Shaping a minibinder for an archaeal putative nickel-responsive regulator

The starting design is a 92-residue minibinder that sits against a putative nickel-responsive regulator from Archaea. Its first strand pairs with a target strand, and its third helix lies across a neighbouring target helix.

Target sequence: MLYCCQKRKLLVTVLNDTERFSVSINRSLLKRFDEAIRERKYKNRSKAIRDLIREFLIEREWEKAEGEVMGALTLLYDHETGNIIQRLLTIQHERFRNIISTMHIHLDEHNCMEVIAIKGLPHEVKEIAYSLISCRGVKHGKLVMTSLGKEIT

Starting binder: GALRRLYRFLKAIGVDEREIRREIRKIRREAKSPRELLFLLRILAHKLSRDYPLVYRVLAREDGSRIFELYYTDKKGKKYHLRIRIPREKRR

Binder Tyr56, Val58 and Ala60 form backbone hydrogen bonds with target His104, Thr102 and Ile100. On the binder's third helix, Phe39, Arg42, Ile43 and His46 gather around target Leu89, and Arg42 also forms a salt bridge with target Glu114. All structures and effects on binding described here are computed predictions, not measurements.

1. What does Arg92→Gln do at the binder's tail? Predicted binding is unchanged. Neither side chain keeps a stable contact with the target, so this charge appears to matter little. The starting design remains the current lead.

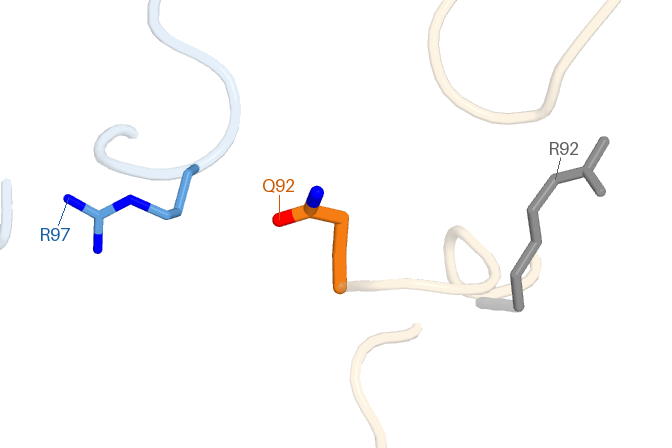
Arg92→Gln with target Arg97, the old binder overlaid on the new pose; close-ups show the old side chain in gray, the new in orange and target residues in blue. Each close-up shows one of several predicted models, with close polar atoms joined by dashes; some don't hold up in repeat predictions, and the text doesn't count them.

2. How does Leu59→Trp, a bulkier residue on the first strand, fare? It is predicted to be harmless, with no gain, and is not kept. Like leucine, tryptophan only grazes target Ile100 and Ser101, so its large ring adds no real packing.

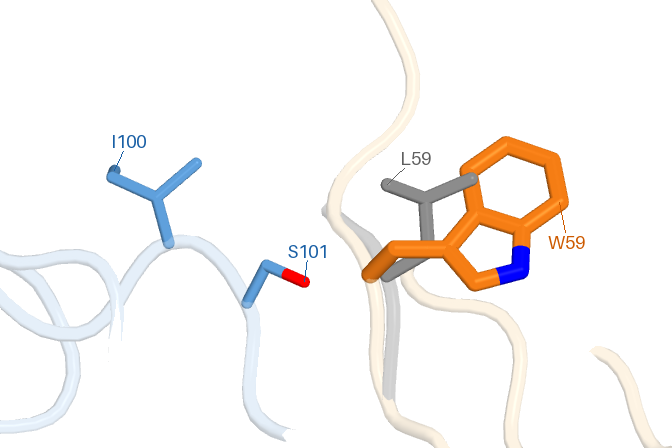
Leu59→Trp with target Ile100 and Ser101.

3. What about Val58→Thr, one position earlier? Predicted binding is greatly improved, and this design becomes the current lead. The backbone bonds to target Ser101 and Thr102 persist, while the new hydroxyl bonds to both the backbone and side chain of Thr102. Threonine resembles valine in shape and also suits strands, so it probably adds polar contacts without disturbing the pairing.

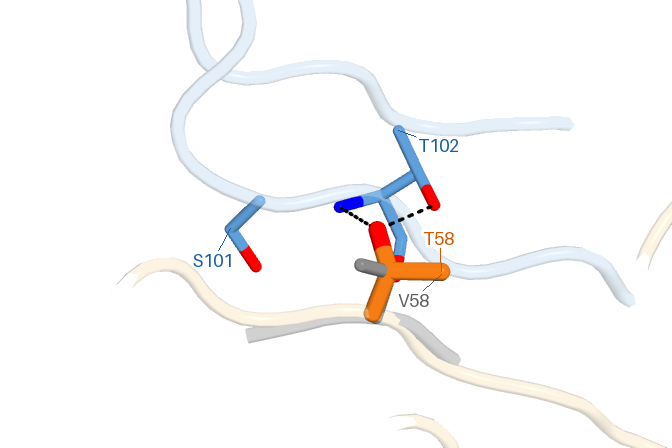
Val58→Thr with target Ser101 and Thr102.

4. Does reversing a charge on that strand with Arg57→Glu matter? Predicted binding stays about level, and the lead stands. Both residues rest against target Met103, suggesting that the contact uses the side chain's carbon stem more than its charged tip.

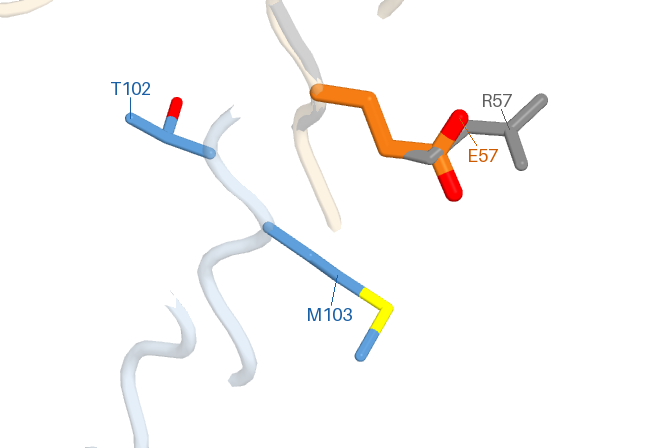
Arg57→Glu with target Thr102 and Met103.

5. What happens when Glu36→Gln removes a charge from the third helix? The calculation has no preference, so glutamate stays. Either residue merely brushes target His93, as befits a position at the rim of the interface.

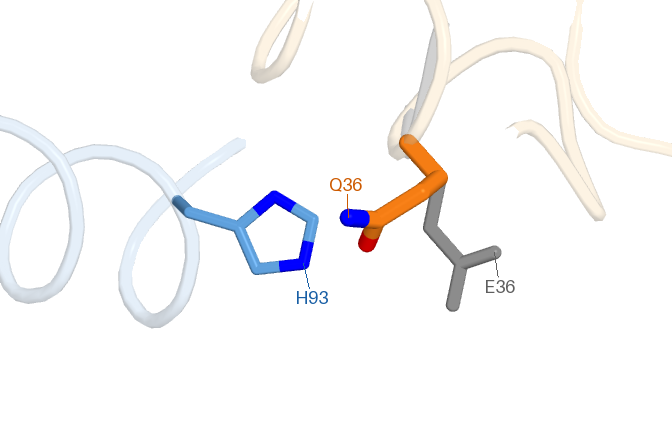
Glu36→Gln with target His93.

6. What comes of shortening a side chain on this helix with His46→Ser? The mutation is predicted to be harmless but is not adopted. Histidine lies against target Ile85, Leu89 and His104, whereas serine reaches only Ile85. New hydrogen bonds from binder Tyr56 to target His104, and from the backbone of binder Thr58 to target Thr102, may offset the lost packing.

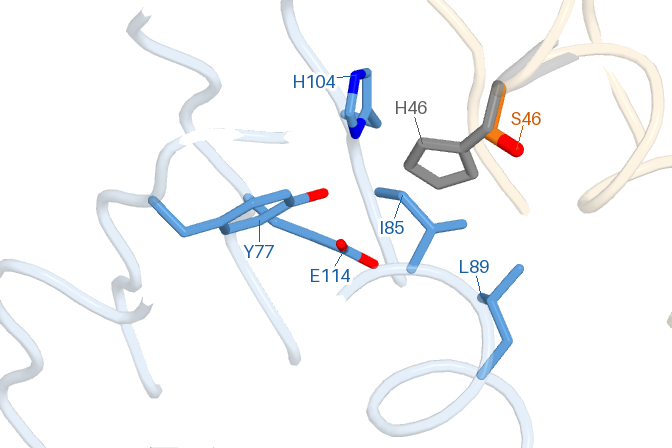
His46→Ser with target Tyr77, Ile85, Leu89, His104 and Glu114.

7. How does Phe39→Asp/Leu54→Arg, in the third helix and the following loop, compare? It is a far poorer predicted binder and is dropped. Binder Phe39 covers target Leu89 and His93, which aspartate hardly reaches, and binder Arg42 loses its salt bridge to target Glu114. Binder Arg54 gains a backbone bond to target His106, and binder His46 meets target Tyr77, but these do not compensate. Replacing an aromatic ring with a charge beside a leucine is the likely cause, though neither mutation is tested alone.

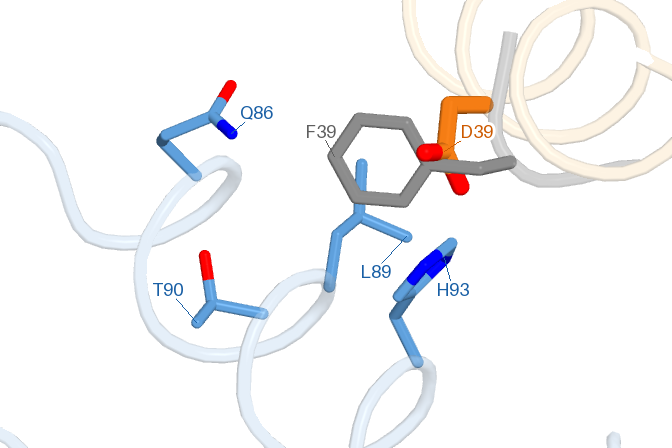
Phe39→Asp with target Gln86, Leu89, Thr90 and His93.

8. And Ile43→Tyr/Leu59→Gln, which alters helix and strand together? This pair is favored by the calculation and joins the lead. Binder Tyr43 keeps isoleucine's contact with target Leu89 and extends to Ile85, while binder Gln59 turns a glancing touch into a hydrogen bond with target Ser101. Binder Phe39 and His46 also pick up target Gln86 and Tyr77, respectively. Broader packing and the new bond may both contribute, but their shares cannot be separated.

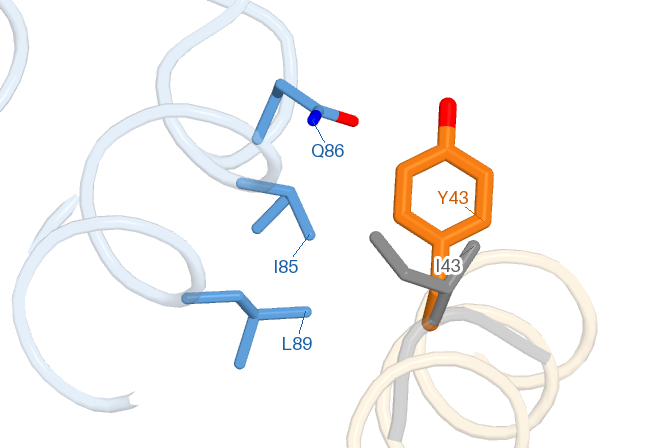
Ile43→Tyr with target Ile85, Gln86 and Leu89.

9. What is the effect of Arg42→Asn in the third helix? Predicted binding is reduced, so arginine stays. Asparagine still touches target Leu89 but loses the hydrogen bond to Gln92 and the salt bridge to Glu114, presumably because it is short and neutral. Nearby packing also shifts, with binder Leu38 leaving target Phe96 and binder Phe39 leaving target Gln86.

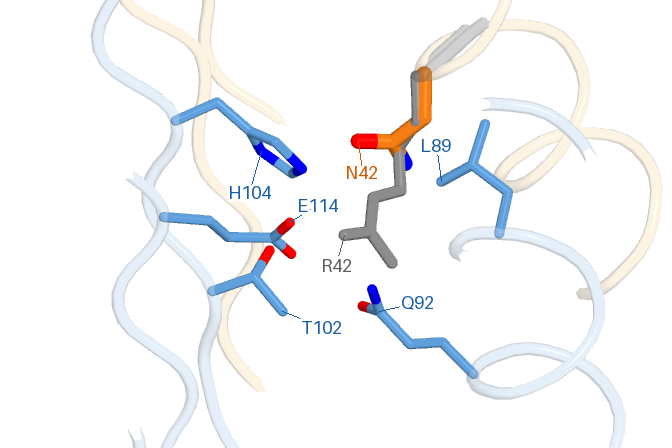
Arg42→Asn with target Leu89, Gln92, Thr102, His104 and Glu114.

10. Where does Tyr56→Val, on the first strand, take the design? It is predicted to be helpful and is carried forward. Valine preserves the backbone bond and packing with target His104. Some packing is lost elsewhere, but binder His46 gains hydrogen bonds to target His104 and Glu114, and binder Arg42 gains one to target Thr102. The smaller, strand-friendly residue may give these neighbours room to settle.

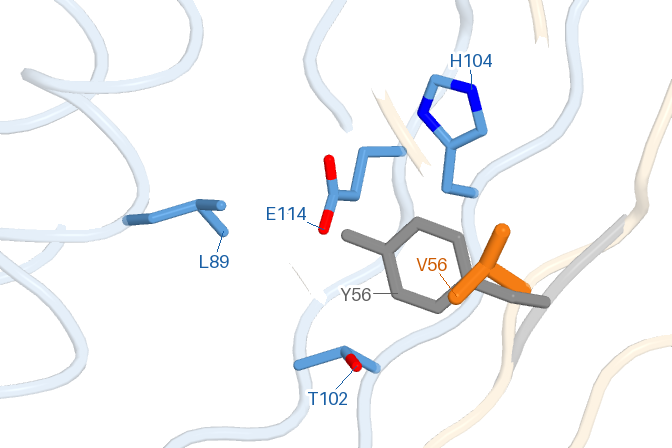
Tyr56→Val with target Leu89, Thr102, His104 and Glu114.

11. What follows from Arg42→Phe/Lys47→Arg, both in the third helix? The pair is strongly disfavored by the calculation and is discarded. Phenylalanine retains contact with target Leu89 but cannot make arginine's polar links to target Gln92, Thr102 and Glu114. Binder position 47 loses only a faint touch on target Ile85. Given the asparagine result, position 42 is the likelier cause, although this design does not isolate it.

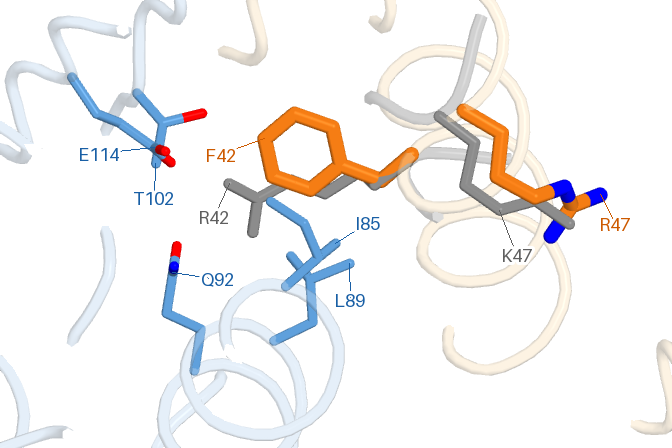
Arg42→Phe/Lys47→Arg with target Ile85, Leu89, Gln92, Thr102 and Glu114.

12. Does Arg57→Thr, a branched residue on the first strand, make a difference? Predicted binding is unchanged, as is the lead. Threonine leans on target Met103 just as arginine and glutamate do, so this contact seems to tolerate varied lengths and charges.

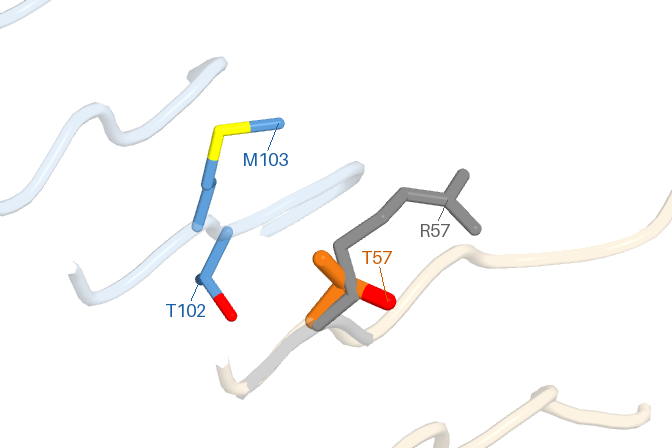
Arg57→Thr with target Thr102 and Met103.

13. What does an extra methyl group, from Ser49→Thr late in the third helix, do? It is neutral in the calculation, and serine stays. A hydrogen bond to target His104 gives way to a backbone bond to target His106, and binder Arg42 loses its bond to target Thr102. These changes may be minor or may roughly cancel.

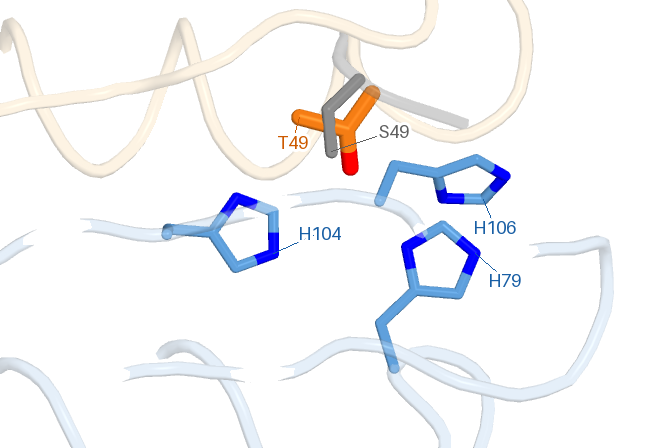
Ser49→Thr with target His79, His104 and His106.

14. How about Arg35→Met, at the other end of that helix? It is predicted to be harmless, without displacing the lead. Methionine gives up target His93 but stays against Phe96, whose ring may be served equally by either long side chain.

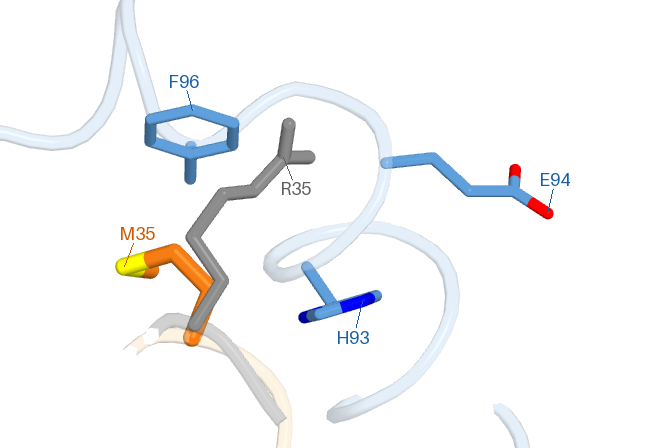
Arg35→Met with target His93, Glu94 and Phe96.

15. What if Lys47→Ile makes the helix more hydrophobic? Predicted binding is about the same, and lysine is retained. Isoleucine likewise only skims target Ile85, and an added contact between binder His46 and target Leu89 brings no evident benefit.

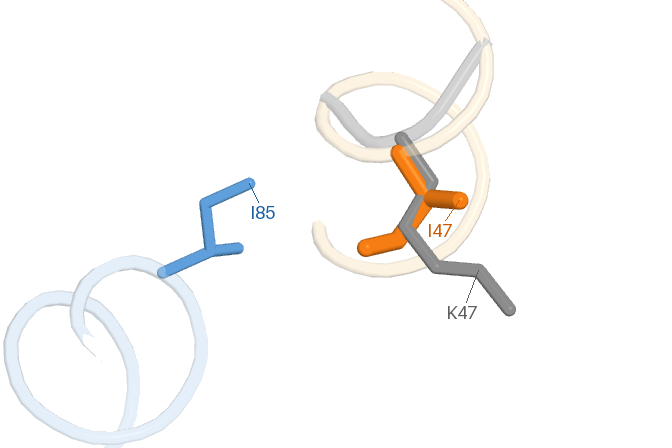
Lys47→Ile with target Ile85.

16. What happens when Thr58→Val/Gln59→Leu restores two starting residues on the strand? The reversal is predicted to be harmful and is rejected. Backbone pairing survives, but the side-chain hydrogen bonds to target Thr102 and Ser101 disappear. This agrees with the earlier gain from binder Thr58 alone, while leaving the separate value of Gln59 unsettled.

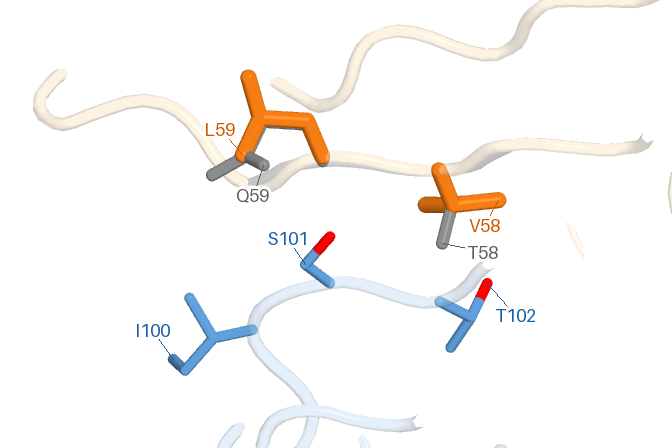
Thr58→Val/Gln59→Leu with target Ile100, Ser101 and Thr102.

The best overall is design 10, which carries Ile43→Tyr/Tyr56→Val/Val58→Thr/Leu59→Gln. It is a far better predicted binder than the start, and its interface is modelled with confidence.

Final binder: GALRRLYRFLKAIGVDEREIRREIRKIRREAKSPRELLFLLRYLAHKLSRDYPLVVRTQAREDGSRIFELYYTDKKGKKYHLRIRIPREKRR

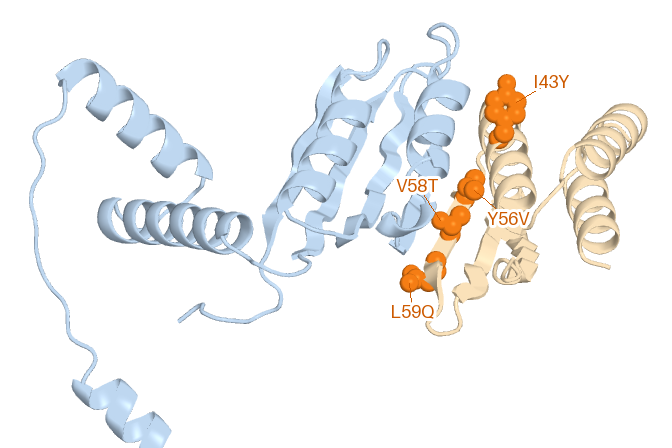
The final complex, with the target in pale blue, the binder in pale orange and side chains that differ from the start as orange spheres.

Against this target, the predictions favor a binder strand whose positions 56, 58 and 60 pair with the target backbone from Ile100 to His104. The clearest preference is for threonine at binder position 58, offering a hydroxyl to target Thr102. Compact valine is preferred to tyrosine at 56, and glutamine at 59, which reaches target Ser101, is favored together with tyrosine at 43.

On the binder helix, the favored arrangement places aromatic Phe39 and Tyr43 over the target's Leu89 patch, with a long, positive Arg42 reaching target Gln92 and Glu114. Binder positions 35, 36, 46, 47, 49, 57 and 92 accept the single mutations tried, without predicted gain. The calculations argue against replacing Arg42, stripping the polar side chains from 58 and 59 together and, less certainly, putting an acidic residue at 39.